# Interface substitutions in a minibinder against Gloeobacter Glr4293

The starting design is an 85-residue helical minibinder that meets the Glr4293 protein of Gloeobacter through its first two helices and the loop between them.

Target sequence: MQYLAVAYTRDIPAGRVYPVLVGGRELILVRDGQDNVYALDGLCPHRHLPLAGAEVWKGVLECPWHHFQYDVRTGENLYPRRVYPAQLAARLGDHVRPLRIYPVRTVDEQIQVGMPEAGGTPRFP

Starting binder sequence: GKEEEIFIVEQAEKFINSLKNREVKKVDATILEVFLIVFSSFKGEDFEEILSKLEEIKNKSEFLTKDQLDEVSELLKELKKKIKQ

All structures and binding effects described here are computational predictions, not measurements.

The binder's first helix runs from the target's Pro85 and Tyr84 past His67 to Glu62. The connecting loop pairs its backbone with the target's Trp65, and the second helix extends from the target's His66 to Arg91, Leu92 and His95. Each variant is made from and compared with the best design so far, called the reference.

## The loop and its flanking helices

The first variant combines I8V, F15L and D28E, and computed binding goes down sharply. It cannot be placed reliably on the target. In the reference, binder Ile8 lies against the target's Tyr84, Pro85 and Leu88, binder Phe15 covers target His67 and Tyr79, and binder Asp28 hydrogen-bonds to target His66. Shrinking two hydrophobic side chains may leave gaps, although the lengthened acid could also contribute.

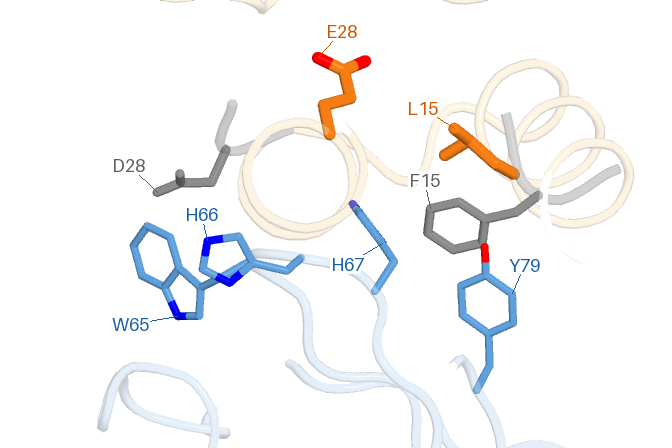
F15L and D28E, laid onto the earlier pose near target Trp65, His66, His67 and Tyr79, with old side chains gray, new ones orange and target residues blue. Throughout, dashed lines are the polar contacts of just the one model drawn; the discussion ignores those that don't recur across predictions.

With I8H, I31Y and I37D, the design scores below the reference, again without a dependable binding position. The binder's Ile31 normally touches target Phe68, and its Ile37 meets target Arg91 and Leu92. All three substitutions bring polar groups into hydrophobic contacts, where shedding water is probably costly.

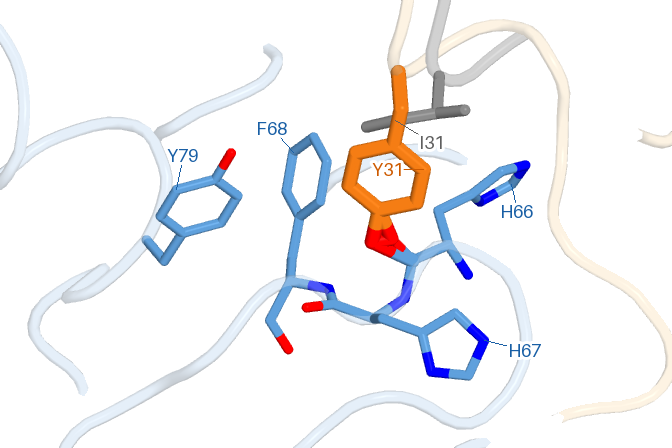
I31Y beside target His66, His67, Phe68 and Tyr79.

V27I alone is expected to give a weaker binder. The binder's Val27 only grazes target Trp65 and His67, yet adding one methylene leaves the docking uncertain. The contacts do not explain this sensitivity.

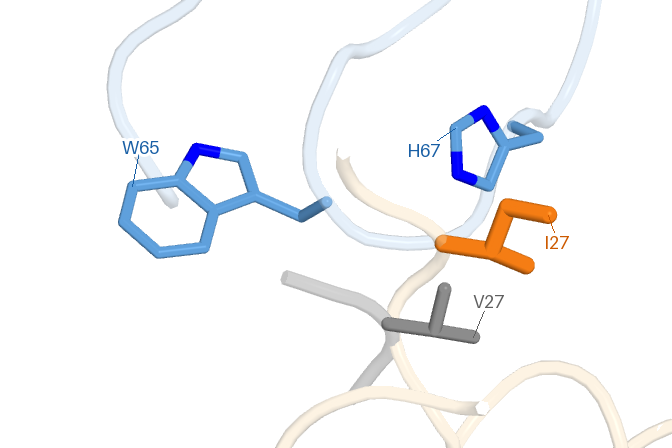
V27I near target Trp65 and His67.

T30E raises computed binding greatly, and this variant becomes the reference. The binder's Thr30 hydrogen-bonds to target His66, whereas glutamate rests against target His46 and hydrogen-bonds to target His95. Its greater reach and negative charge seem well matched to this histidine-rich patch, enough to outweigh the loss of contact between binder Ile31 and target Phe68.

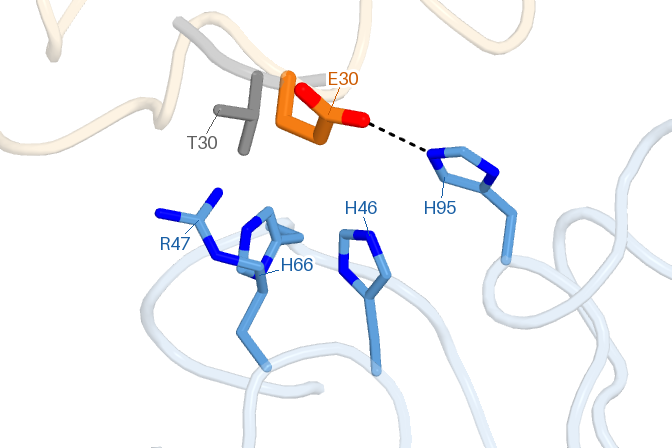
T30E among target His46, Arg47, His66 and His95.

## Polar contacts around the hydrophobic center

The modelled interface deteriorates badly under Q11M, R22N, V24Y and S40Q, and no trustworthy arrangement emerges. In the reference, the binder's Gln11, Val24 and Ser40 engage the target's Val83, His67 and Arg91, respectively. Asparagine cannot reproduce the salt bridge from binder Arg22 to target Glu62, which is one plausible cost among several.

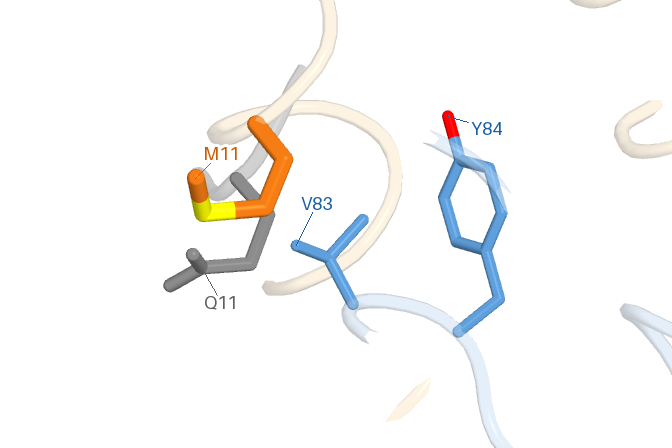
Q11M next to target Val83 and Tyr84.

A variant carrying F7Y, I31T and S41D scores above the reference and replaces it. Binder Phe7 has no lasting contact, but tyrosine hydrogen-bonds to the backbone of target Val83. Binder Thr31 keeps isoleucine's contact with target His66 and adds a hydrogen bond to that residue's backbone. Binder Asp41 exchanges serine's contact with target Leu88 for a salt bridge to target Arg91.

Nearby, binder Val27 settles against target His67, while binder Asp28 loses its hydrogen bond to target His66. Each substitution supplies a polar group with a partner, so any of them could account for the gain.

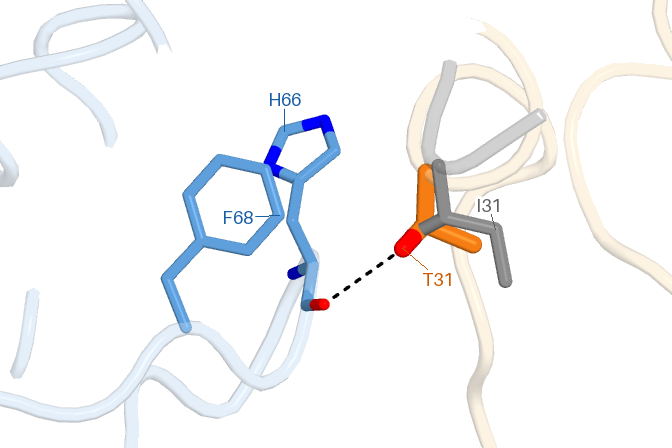
I31T beside target His66 and Phe68.

D28E, V34T and I37Y together are expected to make a much weaker binder. The binder's Val34 nestles among target Phe68, Pro80, Tyr84 and His95, but threonine retains only Pro80 and Tyr84, suggesting that a hydroxyl suits this largely nonpolar pocket poorly. Binder Glu28 gains a hydrogen bond to target His66 but loses the backbone pairing with target Trp65, and the binder loop's Lys26 and Val27 release target His67. Binder Tyr37 keeps the same partners as isoleucine.

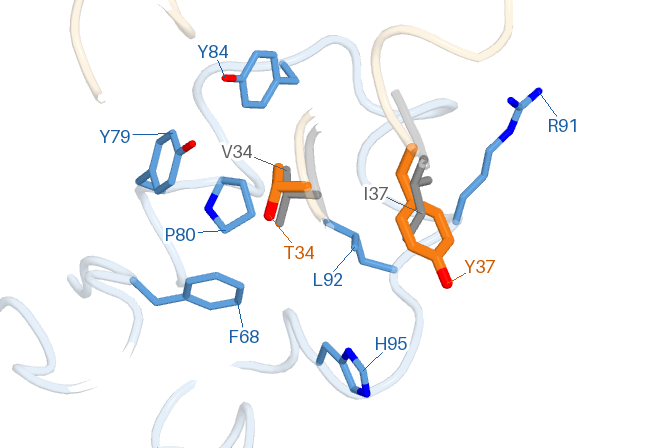
V34T and I37Y with target Phe68, Tyr79, Pro80, Tyr84, Arg91, Leu92 and His95.

Computed binding goes up with D28L, L51K, E71K and K81E, and all four are carried forward. Only binder position 28 touches the target. Leucine preserves the backbone pairing with target Trp65 and the contact with His66, and it adds nonpolar contact with Trp65. Binder Glu30 also gains contact with target Arg47 and a hydrogen bond to His66, though binder Ala12 loses a backbone hydrogen bond to target Tyr84. Leucine beside an aromatic ring is a reasonable explanation, but the three distant substitutions may act through the fold or overall charge.

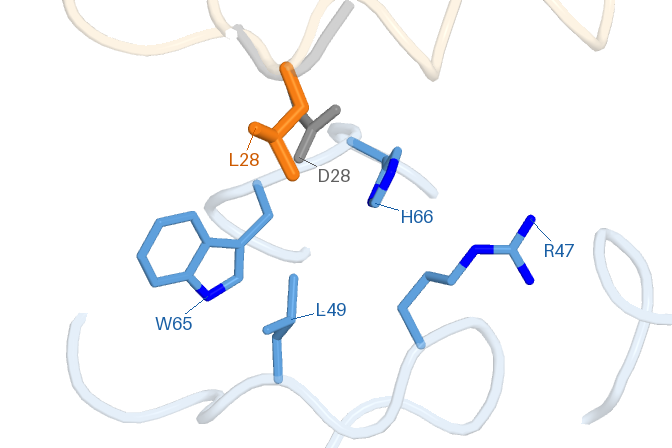
D28L near target Arg47, Leu49, Trp65 and His66.

## The two helical faces

The combination E4W, E30D, E33L and V34L scores far below the reference, and the binder moves on the target. Binder Trp4 loses glutamate's contacts with target Pro85 and Gln87. Binder Asp30 keeps neither the salt bridge to target Arg47 nor the hydrogen bond to His66, and binder Leu33 finds no partner. Binder Leu34 touches only Tyr84 of its target pocket, so its extra bulk may be displacing the helix.

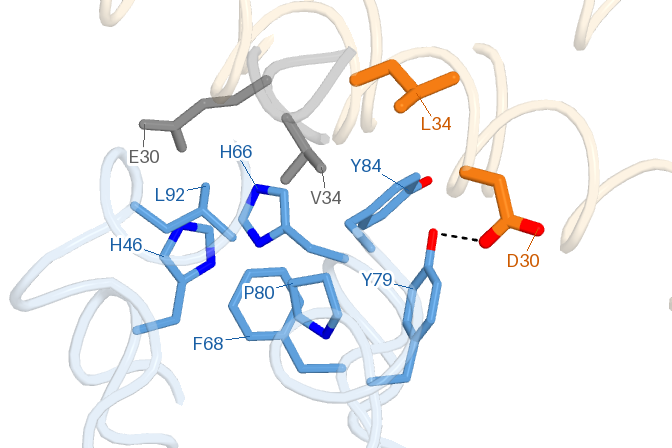
V34L and E30D with target His46, His66, Phe68, Tyr79, Pro80, Tyr84 and Leu92.

I8L, E30D, F35Y and I37S also lower computed binding steeply, leaving the binder's position unresolved. On the binder, the acid at 30 is shortened, the side chain at 8 changes its branching, and Phe35 gains a hydroxyl near target Tyr79 and Tyr84. Serine at 37 offers little surface to target Arg91 and Leu92. These possible costs cannot be separated.

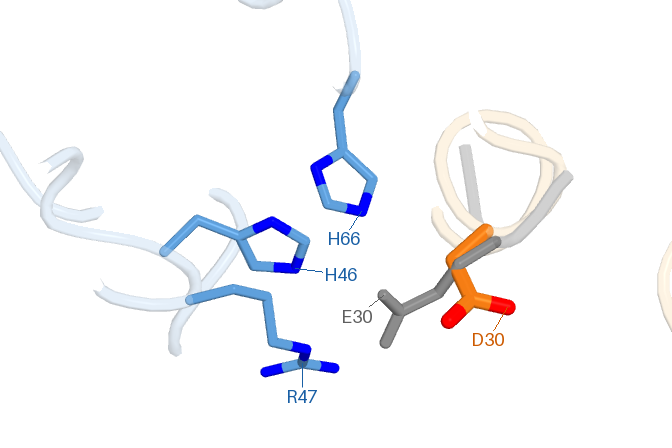
E30D, laid onto the earlier pose, near target His46, Arg47 and His66.

After F15M, L19A and R22H, the modelled interface deteriorates markedly. Binder Met15 still reaches target His67 and Tyr79, but binder Ala19 no longer touches His67. Binder His22, shorter than arginine and mostly uncharged, gives up the salt bridges to target Glu55 and Glu62. At the helix's other end, binder Glu4 and Ile8 leave target Pro85, suggesting that the whole helix sits differently.

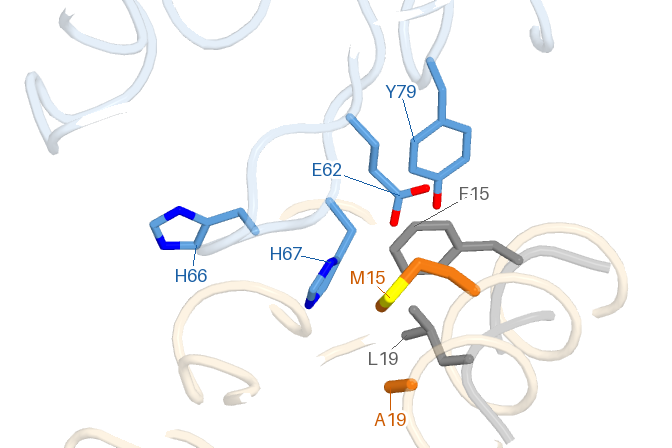
F15M and L19A with target Glu62, His66, His67 and Tyr79.

A much weaker binder is expected from E33Y, F35E, D41N and F63W. Binder Tyr33 merely brushes target His95, as glutamate does. Binder Glu35 gains a hydrogen bond to target Tyr79, but replacing a phenylalanine with a charge may disturb the binder's own packing. Binder Asn41 reduces the salt bridge with target Arg91 to a hydrogen bond. Target Trp65 loses both its contact with binder position 63 and its backbone pairing with binder Leu28.

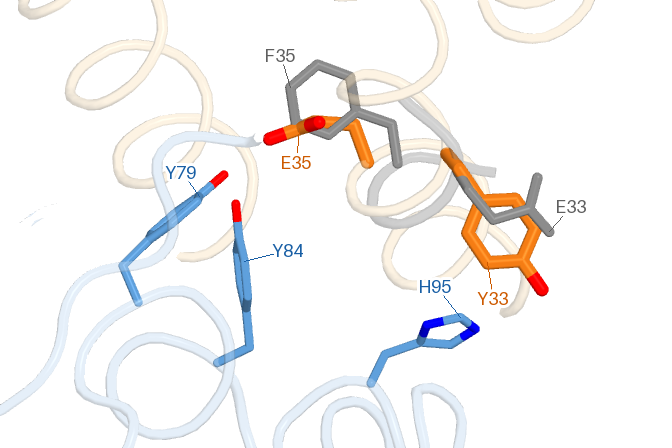
E33Y and F35E near target Tyr79, Tyr84 and His95.

Q11E, N21D and V38L send computed binding far down, and the binder adopts a different position. Binder Glu11 leaves target Val83 and Tyr84 for Leu88, while binder position 21 stays clear of the target. Binder Leu38 retains target Leu88 and Leu92 but loses Tyr84, perhaps because it is too large for valine's place. New contacts, including a salt bridge from binder Glu4 to target Arg91, come at the expense of others, such as binder Tyr7's hydrogen bond to target Val83.

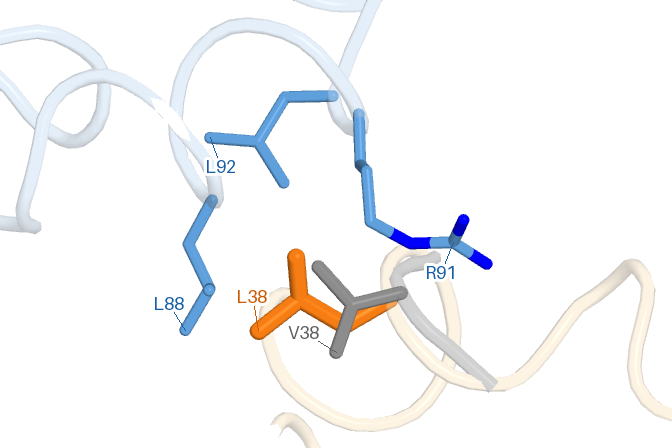
V38L with target Leu88, Arg91 and Leu92, the old binder laid onto the new pose.

## The Arg91 edge and the Trp65 loop

On its own, I37R scores well below the reference, by a large margin. The binder's Ile37 lies against target Arg91 and Leu92, whereas arginine keeps only Leu92. Repulsion between the two positive side chains is a likely cause. The disturbance extends to binder Leu28, which loses its backbone pairing with target Trp65, and binder Glu30, which draws away from target Arg47.

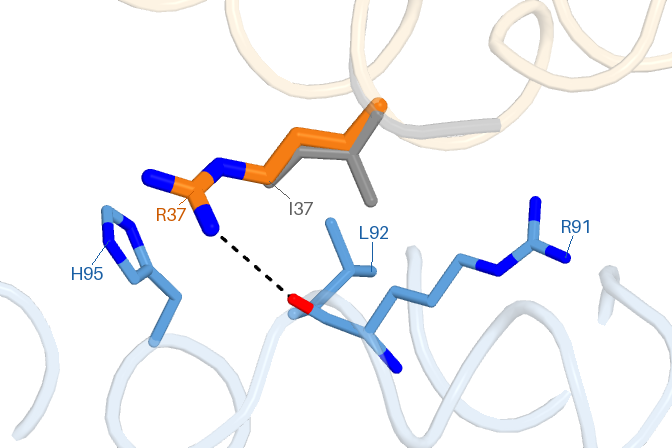
I37R beside target Arg91, Leu92 and His95.

With R22Y, V27N, E30D and E33L, the modelled interface deteriorates severely. Binder Tyr22 touches target His67 but forfeits the salt bridges to Glu55 and Glu62. Binder Asn27 trades contact with target His67 for a backbone hydrogen bond to His66, and the surrounding loop loses contacts with target Trp65 and His67. Binder Leu33 remains peripheral. Binder Asp30 does form a salt bridge with target Arg47 here, so the shorter acid can reach it, and the loss may stem more from positions 22 and 27.

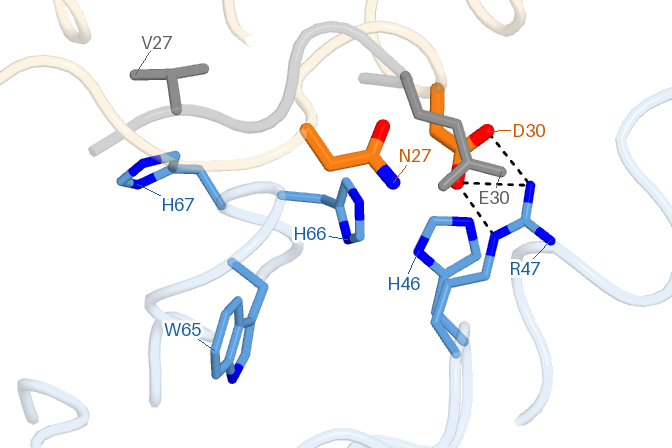
E30D and V27N with target His46, Arg47, Trp65, His66 and His67.

The single substitution D41G is expected to weaken binding greatly, and the complex can no longer be modelled with confidence. Glycine removes the binder's salt bridge to target Arg91. Because earlier designs dock with serine here, added backbone flexibility just after the second helix may matter as well.

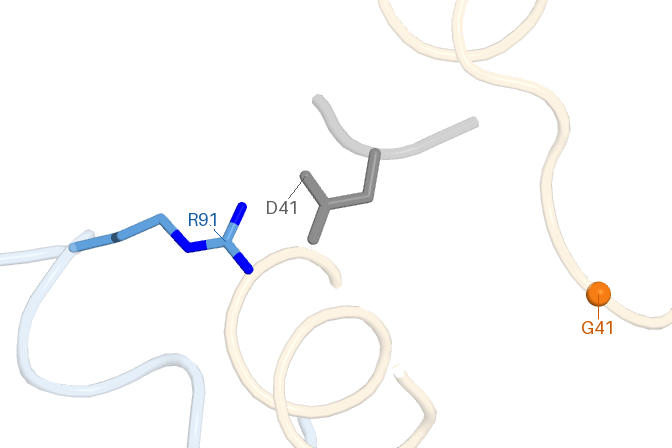
D41G, laid onto the earlier pose, beside target Arg91.

Computed binding falls heavily with Q11Y, L19H, L28Y and T31F, and no credible docking results. All four put rings at binder positions that already touch the target, around Val83, Tyr84 and the Trp65 to His67 stretch. Crowding is plausible, and Phe31 also lacks threonine's hydrogen-bonding hydroxyl.

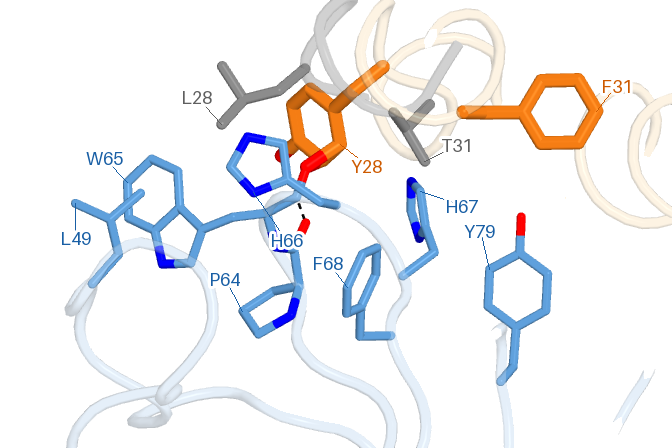
L28Y and T31F with target Leu49, Pro64, Trp65, His66, His67, Phe68 and Tyr79.

## The surface around Tyr84 and His66

A12M scores far below the reference. The binder's Ala12 only skims target Tyr84, and methionine makes fuller contact. However, binder Val38 loses target Leu88 and Leu92, and binder Ser40 loses its hydrogen bond to target Arg91. The larger side chain appears to fill one space by unseating part of the second helix.

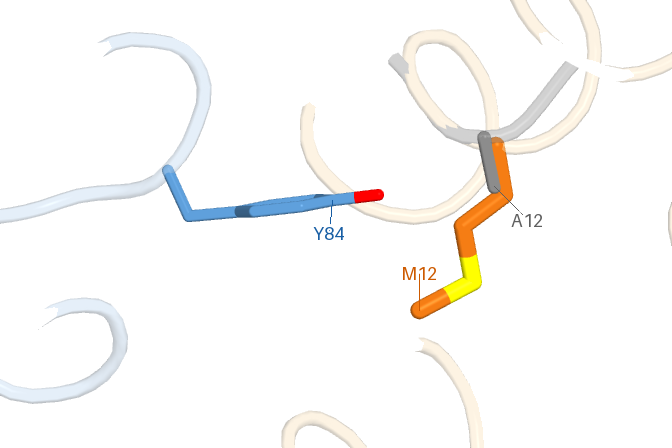
A12M against target Tyr84.

T31H, I37L and F63V are expected to yield a far weaker binder. Binder His31 keeps the hydrogen bond to the backbone of target His66 and reaches Phe68 and Tyr79, while binder Leu37 retains target Arg91 and Leu92. Binder Val63 loses target Trp65, and binder Val34 loses target Tyr84. These losses may outweigh the additions, but the contacts alone do not account for so large a drop.

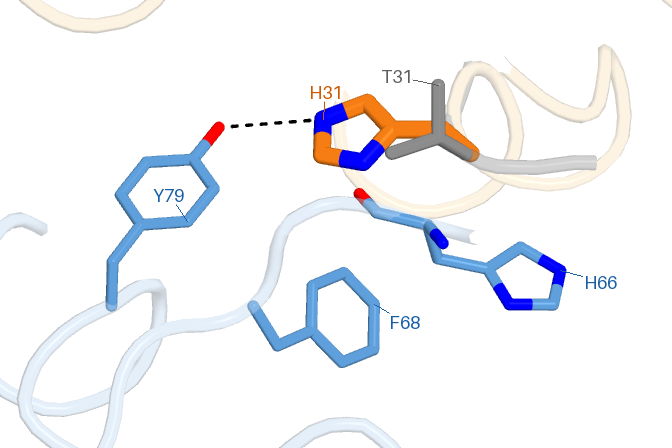
T31H with target His66, Phe68 and Tyr79.

## The resulting interface

The best design overall carries F7Y, D28L, T30E, I31T, S41D, L51K, E71K and K81E. Its computed binding is far above that of the starting design, and its interface is predicted with confidence.

Final binder sequence: GKEEEIYIVEQAEKFINSLKNREVKKVLAETLEVFLIVFSDFKGEDFEEIKSKLEEIKNKSEFLTKDQLDKVSELLKELKEKIKQ

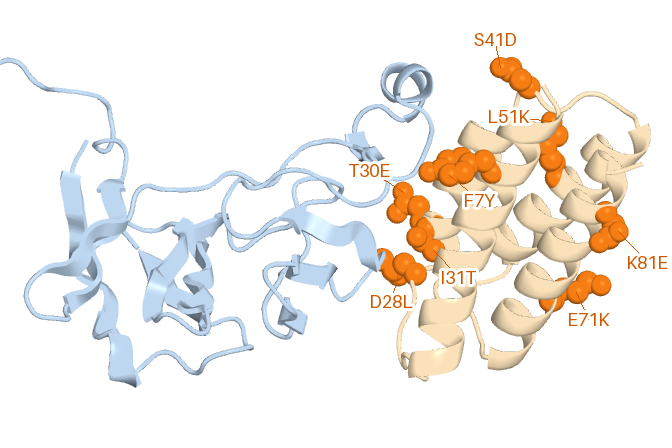
The final complex, with the target pale blue, the binder pale orange and side chains that differ from the start shown as orange spheres.

The predictions favor a close-fitting hydrophobic center bordered by complementary charges. The clearest gain is glutamate at binder position 30, facing the target's histidines and Arg47. Aspartate at 41 pairs with target Arg91, and arginine at 22 with target Glu55 and Glu62. Tyrosine at 7 and threonine at 31 hydrogen-bond to the target's backbone, although their benefits are seen only in combination.

The favored binder covers the target's Trp65 to His67 stretch with Phe15, Leu19, Val24, Val27, Leu28 and Phe63, keeping the loop's backbone pairing intact. Its Ile8, Val34, Ile37 and Val38 supply compact, branched side chains for the target surface around Tyr84 and Leu92.

Single substitutions argue against methionine at binder position 12, isoleucine at 27, arginine at 37 and glycine at 41. Combined variants suggest, less firmly, avoiding a shorter acid at 30, loss of the arginine at 22, and larger or more polar side chains at 34. In these models, an added contact is rarely worthwhile if it displaces the loop or either helix.